A leucine sits on one of the target's helices, ringed by nonpolar side chains from the starting binder. The target is a cryptochrome/photolyase family protein from an unclassified Exiguobacterium, possibly just one domain of it, and the binder is a helical miniprotein of 72 residues.

Target: MRSFWIFGNQLSHELELFNHIEEDDVIVMIEATSRSTWRPYHKQKLVLIFSAMRHFAEELREKGYTVDYHEADSFQDAWDDHFKRYEPEATHYTAVTDVAMEKKLRQFGKKYKLVEHSDVPLFYQIRREYSHF

Starting binder: SEEFEEFLESFAEAAEEGKSREELVDMMLSLMDRLGEEQVLRELEEEAREGPGVFNVLGPYYLEAVRRRRAQ

Predicted complex (target, then binder):
């Protein structure tokens, strides 16, 4: 079986990634929380992001997907739990544009087999609808 | 804008309460009715300059709402 990692910036049912998911595969979503910031503005945006991630996970479960959703202090803690439980043959993900996440994925790829997929960035899709690019 | 910030709080609350995808898109449509599509897009783009999180979360709902308005 394989794992499919969906990030908080990829909450779209139109991801090409979904075409590859089979019945016994597992979607993994990780809500990594930080103890370093409690400012009201940042907290409100984090609440929005995490609420949307949880909502998307429930939408996927309603469609019949198996979702392993983690609330963890760090991505590493969540991955250790996920891999211990499922032992996936490979972890599939959609390419990210965030430099910090790219770095984490490269480090993770030294230990686990990763398979990267391409998709049209959300920003580009919105611009296309608005200005006919 | 203050209207957009209030929307962020309301959207998060609605998502946490388990409102349907259709209801969340309806909230975006209502925001567009109040502020206009262009103003909402500008608010989303301004959030993207500060960090991608809000844009990435709301963008799919914005896109669906725009498509619904243009299909009418």
């Amino acid at each position: 079986m394989r794992s499919f990692w969906i990030f908080g910036n990829q909450l779209s049912h139109e991801l090409e990634l979904f075409n590859h998911i089979e019945e016994d595969d597992v979607i993994v979503m990780i809500e990594a929380t930080s103890r370093s910031t409690w400012r009201p503005y940042h907290k409100q945006k984090l609440v929005l992001i995490f609420s949307a991630m949880r909502h998307f996970a429930e939408e996927l479960r309603e469609k019949g997907y198996t979702v392993d959703y983690h609330e963890a202090d760090s991505f590493q803690d969540a991955w250790d739990d996920h891999f211990k439980r499922y032992e996936p043959e490979a972890t599939h993900y959609t390419a990210v544009t965030d430099v910090a996440m790219e770095k984490k994925l490269r480090q993770f790829g030294k230990k686990y087999k990763l398979v990267e997929h391409s998709d049209v960035p959300l920003f580009y899709q919105i611009r296309r609808e608005y200005s006919h690019f | 804008s203050e209207e957009f910030e209030e929307f962020l709080e309301s959207f998060a609350e609605a998502a946490e309460e388990g409102k349907s995808r259709e209801e969340l898109v309806d909230m975006m449509l209502s925001l567009m009715d109040r502020l206009g599509e262009e103003q909402v897009l500008r608010e989303l783009e301004e959030e993207a300059r500060e960090g991608p999180g809000v844009f990435n979360v709301l963008g799919p709902y914005y896109l669906e709402a725009v498509r619904r308005r243009r299909a009418q």

That leucine is Leu48. The binder's first and fourth helices meet the target around it, while its third and fourth reach another target helix, which carries Phe123, Ile126 and Tyr130. Every structure and every change in binding here comes from computation, and none from measurement. Each mutant is made from the running best, initially the starting binder, and compared with it.

## Positions 9, 19, 59 and 60

Does the Glu9Asn/Lys19Leu/Gly59Asp/Pro60Trp mutant retain, exceed or fall short of the predicted binding of the running best?

Prediction: It falls far short.

Before the change, binder Glu9 in helix 1 grazes target Gln44, and the backbone of loop residue Lys19 hydrogen-bonds to target His55. In helix 4, Gly59 lies near target Leu122 and Ile126, and Pro60 rests on Leu122. The mutant has no reliable bound structure. A charge and a bulky ring may suit this nonpolar patch poorly, but no one substitution can be blamed.

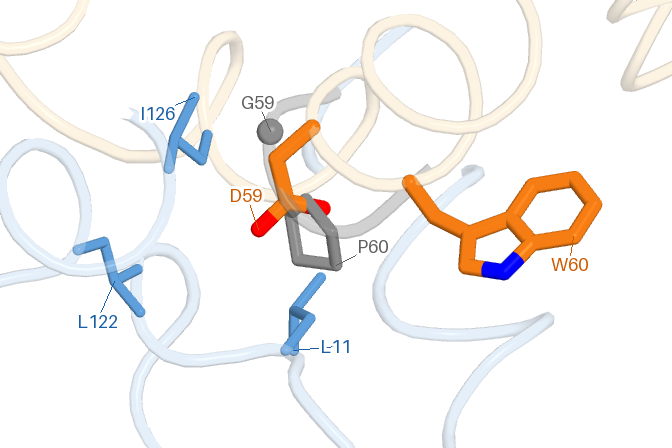
Pro60Trp and Gly59Asp near target Leu11, Leu122 and Ile126, with old side chains gray, new ones orange and target residues blue. Dashes in these pictures mark polar contacts in a single prediction; the discussion ignores those that don't recur across predictions.

## Position 58

Can you tell me whether Leu58Tyr improves the binder's predicted affinity?

Prediction: No, affinity drops steeply.

Binder Leu58, in helix 4, lies against target Leu48. With tyrosine there, no dependable pose emerges. A rigid ring tipped with a hydroxyl may not fit where a leucine does.

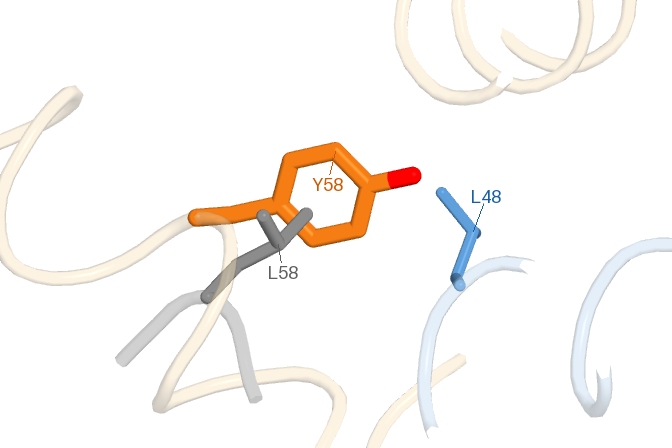
Leu58Tyr beside target Leu48.

## Position 60

Would you expect Pro60Met to damage the interface?

Prediction: Yes, binding likely suffers.

The binder's proline sits against target Leu122, and methionine leaves the placement of the binder uncertain. Both are nonpolar, so proline's compact shape or its restraint on the backbone may be what matters.

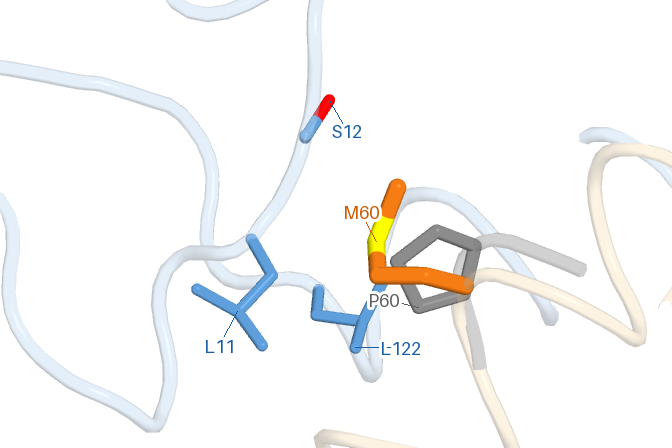
Pro60Met near target Leu11, Ser12 and Leu122.

## Position 15

True or false: the Ala15Leu mutant is predicted to bind less tightly than the running best.

Prediction: False; it binds much more tightly.

Binder Ala15, in helix 1, touches target Ser51 and His55. Leucine keeps both and reaches Ala52, probably filling space that a methyl group leaves empty. Elsewhere, the backbone of binder Gly53 gains a hydrogen bond to target Tyr41, while binder Phe11 and Leu58 lose touch with Leu48. Ala15Leu is carried forward.

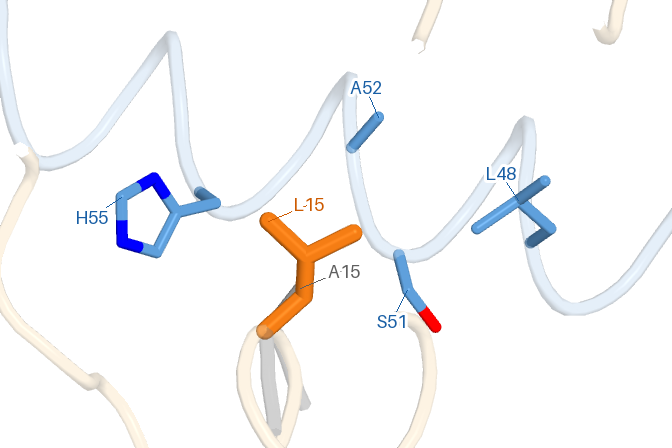
Ala15Leu among target Leu48, Ser51, Ala52 and His55.

## Position 57

Does Val57Leu retain, exceed or fall short of the running best in computed binding?

Prediction: It falls short by a wide margin.

Valine and leucine at this position in binder helix 4 both meet target Leu48, Ile49 and Ala52, but nearby binder Val54 loses its contact with Leu48. The contacts explain little of so large a drop. Perhaps the space is already full, and an extra carbon crowds it.

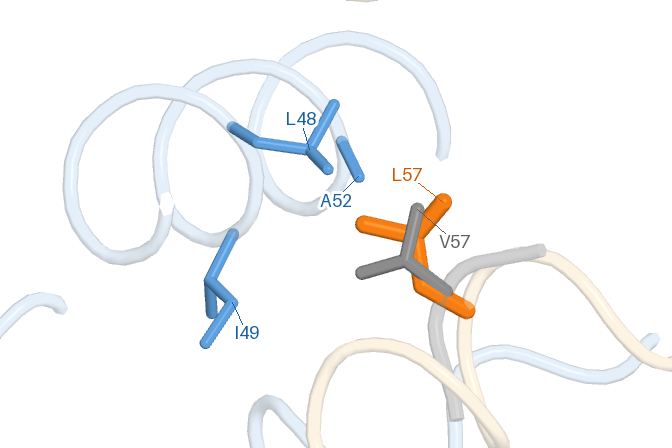
Val57Leu against target Leu48, Ile49 and Ala52.

## Positions 19, 50, 51 and 63

Can you say whether Lys19Ala/Glu50Tyr/Gly51Tyr/Leu63Thr improves the modelled affinity?

Prediction: No, affinity drops sharply.

In the binder, Ala19 keeps the backbone hydrogen bond to target His55, but Tyr50 in helix 3 gives up the glutamate's salt bridge to target Lys45. In the following loop, Tyr51 trades a backbone hydrogen bond to target Tyr41 for packing against Tyr41, His42 and Lys45. In helix 4, Thr63 touches target Tyr130 where leucine covered Gln125, Ile126 and Glu129. The whole binder shifts, and the causes cannot be separated.

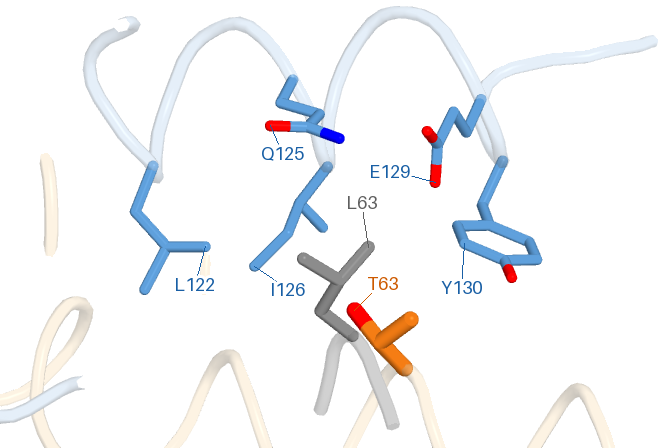
Leu63Thr near target Leu122, Gln125, Ile126, Glu129 and Tyr130.

## Position 15 again

Is Leu15Gln expected to damage the interface?

Prediction: Yes, binding likely suffers badly.

The binder's glutamine touches the same target residues as leucine: Ser51, Ala52 and His55. The difference is presumably chemical, since burying an amide costs it favorable interactions with water. Reaching these residues is apparently not enough without a nonpolar side chain.

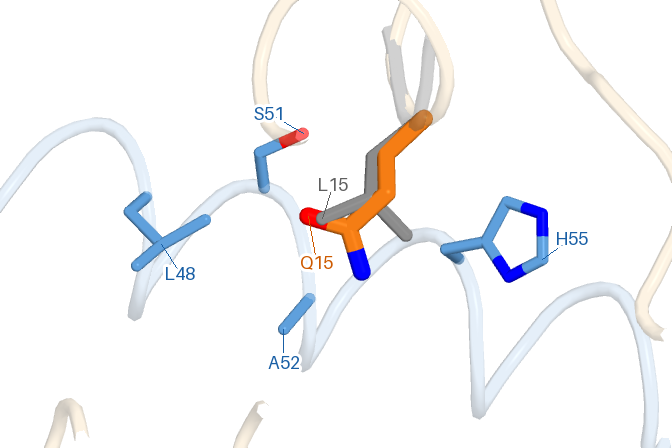
Leu15Gln among target Leu48, Ser51, Ala52 and His55.

## Position 55

True or false: the Phe55Ile mutant is computed to bind less tightly than the running best.

Prediction: True, it binds less tightly.

Binder Phe55, in helix 4, spans target Leu122, Phe123 and Ile126. Isoleucine misses Leu122, and the hydrogen bond from binder Gly53 goes too, although binder Glu16 gains a salt bridge to target Arg54. The broad ring probably covers this patch better than a short, branched chain.

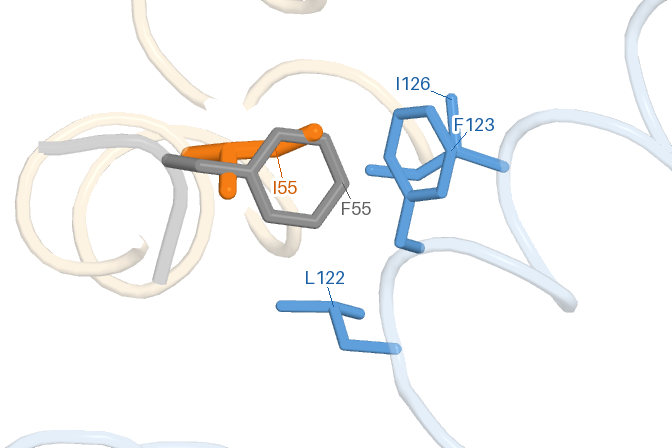
Phe55Ile against target Leu122, Phe123 and Ile126.

## Position 21

Does Arg21Met retain, exceed or fall short of the predicted binding of the running best?

Prediction: It falls short.

Binder Arg21, in helix 2, leans on target His13, whereas methionine only brushes target Glu59. Arginine forms a salt bridge with that glutamate in the starting complex, so its charge may matter as well as its reach.

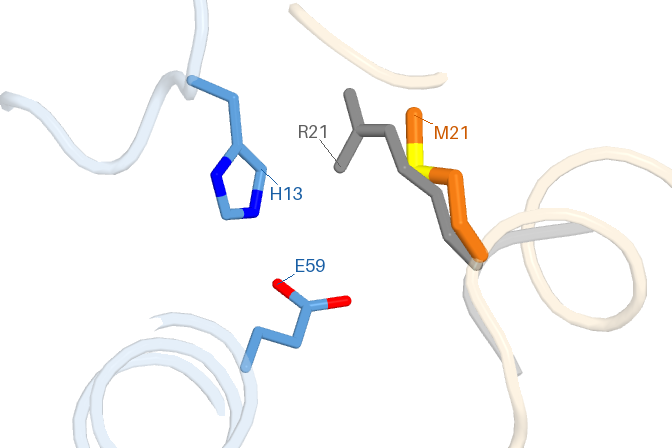
Arg21Met near target His13 and Glu59.

## Position 16

Could you tell me whether Glu16Asp improves the predicted affinity?

Prediction: Yes, affinity improves.

In the running best, Glu16 of helix 1 touches and hydrogen-bonds to target Ser51. Aspartate does the same and restores the salt bridge to target Arg54 seen in the starting complex. The shorter chain may hold its carboxylate better between the two. The binder also shifts, so some benefit may arise elsewhere: its Phe11 returns to target Leu48, its Ala48 meets target Phe123, and its Glu45 hydrogen-bonds to target Tyr130. Glu16Asp is carried forward.

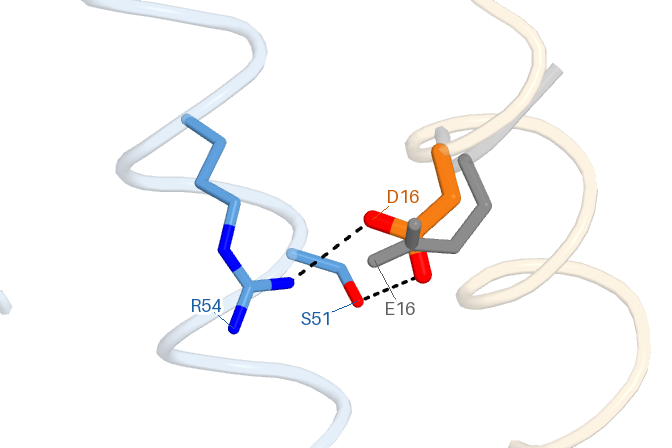
Glu16Asp beside target Ser51 and Arg54.

## Positions 11, 15, 45 and 53

Would you expect Phe11Pro/Leu15Thr/Glu45Met/Gly53Phe to damage the interface?

Prediction: Yes, binding likely suffers severely.

No trustworthy complex is obtained. Proline removes the binder's Phe11 ring from target Leu48 and may disrupt helix 1, while threonine shrinks the side chain at 15. Methionine in helix 3 cannot reproduce Glu45's bonds to target Arg127 and Tyr130, and phenylalanine adds bulk where helix 4 skims target Ile49. Any of these could contribute.

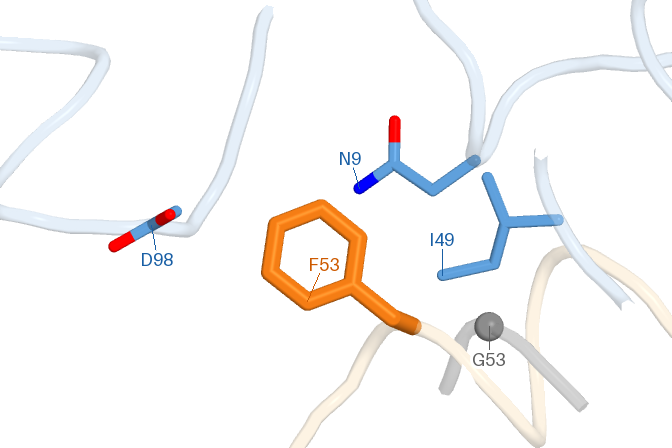
Gly53Phe near target Asn9, Ile49 and Asp98.

## Position 47

True or false: the Glu47Leu mutant is predicted to bind less tightly than the running best.

Prediction: True, it binds far less tightly.

Binder Glu47, in helix 3, forms a salt bridge with target Lys45, which leucine hardly reaches. Losing the charge is the likely cause, though the effects spread: binder Asp16 parts from target Arg54, and binder Phe11 from target Leu48.

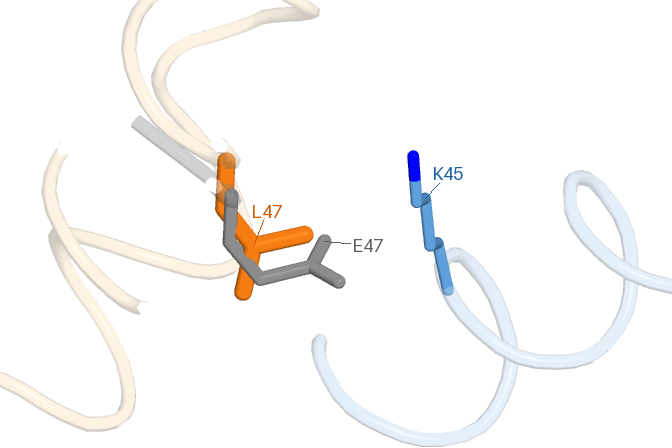
Glu47Leu beside target Lys45.

## Positions 5, 15, 47 and 48

Does Glu5Lys/Leu15Asn/Glu47Asp/Ala48Thr retain, exceed or fall short of the running best in modelled binding?

Prediction: It falls far short.

Beforehand, binder Glu5 in helix 1 makes a backbone hydrogen bond with target Gln44, and binder Ala48 in helix 3 touches target Phe123. The mutant finds no convincing pose. Asparagine at 15 recalls the polar glutamine, and aspartate at 47 may be too short for target Lys45, but neither is tested alone.

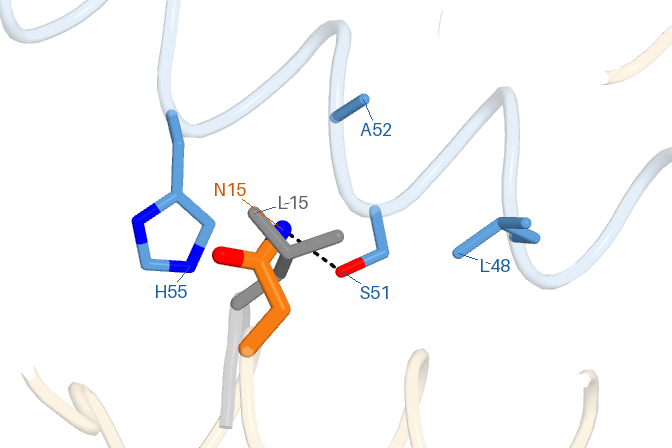
Leu15Asn among target Leu48, Ser51, Ala52 and His55.

## Position 8

Can you tell me whether Leu8Met improves the computed affinity?

Prediction: No, affinity is steady.

Binder Leu8, in helix 1, only grazes target Leu48, while the longer methionine settles against it. Binder Asn56 also picks up target Ile126. These added contacts bring no clear gain, so the running best stands.

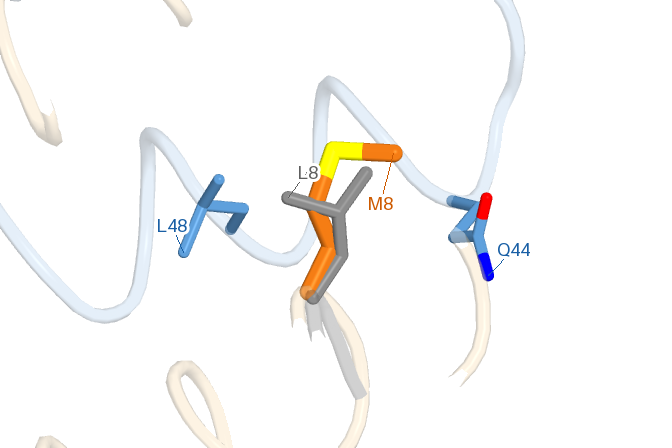
Leu8Met near target Gln44 and Leu48.

## Position 12

Is Ala12Met expected to damage the interface?

Prediction: Yes, binding likely suffers greatly.

Binder Ala12, in helix 1, touches target Leu48, and methionine adds Val47. However, binder Phe11, Asp16 and Glu45 lose their links to target Leu48, Arg54 and Tyr130, respectively. The larger side chain may wedge the helices apart where alanine lets them sit close.

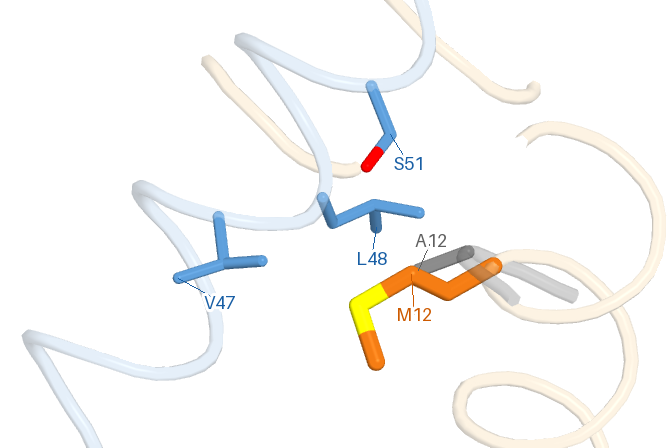
Ala12Met against target Val47, Leu48 and Ser51.

## Position 17

True or false: the Glu17Arg mutant is predicted to bind less tightly than the running best.

Prediction: False; binding is roughly equal.

Neither side chain at this position in binder helix 1 makes lasting contact with the target, which probably explains why reversing the charge matters so little. The substitution is not kept.

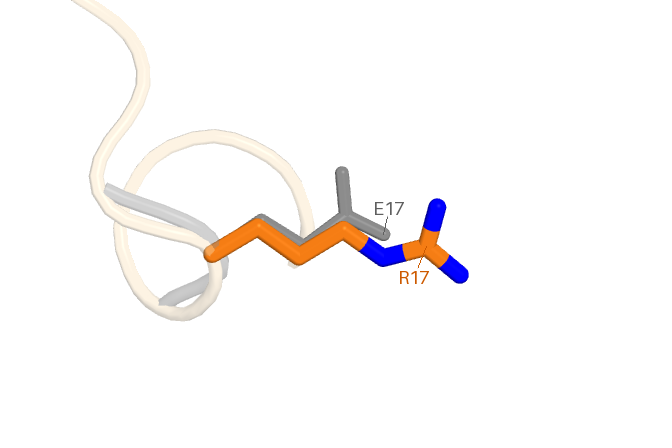
Glu17Arg, with no target residue close enough to draw.

## Position 2

Does Glu2Arg retain, exceed or fall short of the predicted binding of the running best?

Prediction: It retains about the same binding.

At the start of binder helix 1, neither glutamate nor arginine holds on to the target, so little change is to be expected. The running best stays.

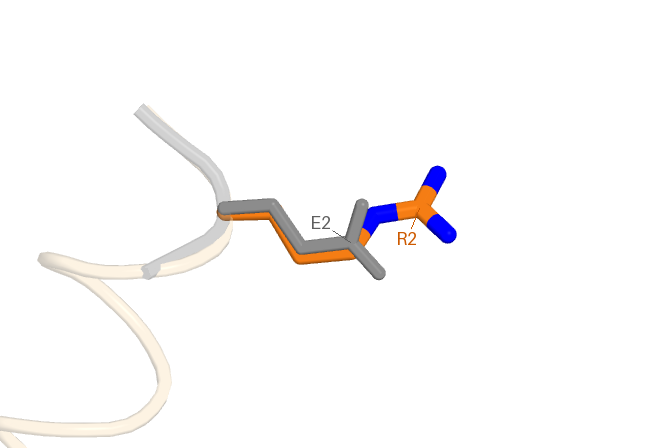
Glu2Arg, with no target residue near enough to show.

## Positions 8, 29, 41 and 62

Could you say whether Leu8Met/Leu29Ala/Leu41Ile/Tyr62Phe improves the predicted affinity?

Prediction: Yes, affinity improves.

Binder Met8 again settles on target Leu48, and position 29 in helix 2 stays clear of the target. In helix 3, Ile41 keeps leucine's contact with target Tyr130. In helix 4, Phe62 lies against that ring, which Tyr62 only skimmed. Binder Glu37 replaces Glu45 as the hydrogen-bond partner of Tyr130, and binder Val66 joins the packing while Phe55 leaves it.

A better fit around Tyr130 is a plausible reason, especially as Leu8Met alone changes little, but no single substitution can be credited. All four are kept.

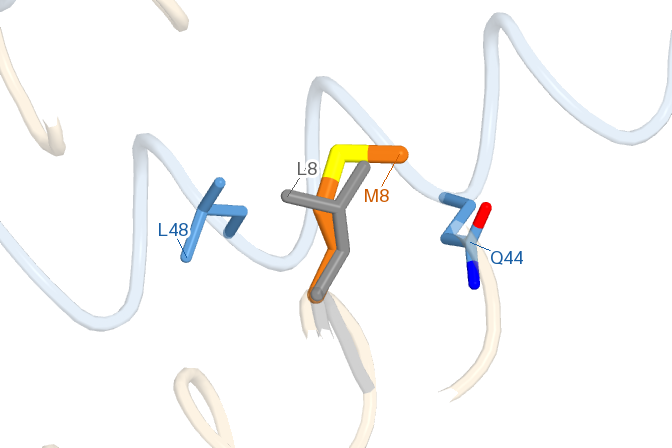
Leu8Met, from the combined mutant, near target Gln44 and Leu48.

## The overall best

The best design is Leu8Met/Ala15Leu/Glu16Asp/Leu29Ala/Leu41Ile/Tyr62Phe, predicted to bind far better than the starting binder.

Final binder: SEEFEEFMESFAEALDEGKSREELVDMMASLMDRLGEEQVIRELEEEAREGPGVFNVLGPYFLEAVRRRRAQ

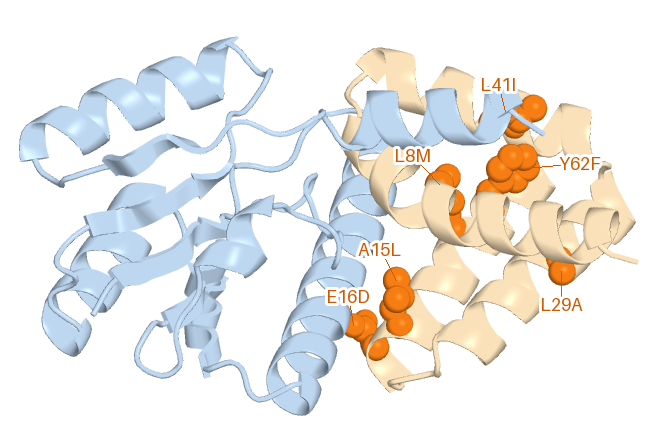
The final complex, with the target pale blue, the binder pale orange and side chains that differ from the start as orange spheres.

## What this target wants

Around target Leu48, the predictions favor nonpolar side chains of well-matched size. Binder position 15 does best with leucine against target Ser51, Ala52 and His55, and poorly with polar glutamine. Binder Ala12, Val57 and Leu58 each fare much worse when enlarged.

Along the other target helix, they favor the ring of binder Phe55 over target Phe123 and Ile126, and proline at binder position 60. Binder Ile41 and Phe62 suit target Tyr130, though the evidence for them comes only from a combined mutant.

Beside these nonpolar patches, the predictions favor acids facing the target's bases: binder Glu47 for Lys45 and binder Asp16 for Arg54. They also prefer arginine to methionine at binder position 21, while positions 2 and 17 tolerate charge reversal. The changes they disfavor are adding bulk where the fit is already close, making position 15 polar and removing the charge at 47.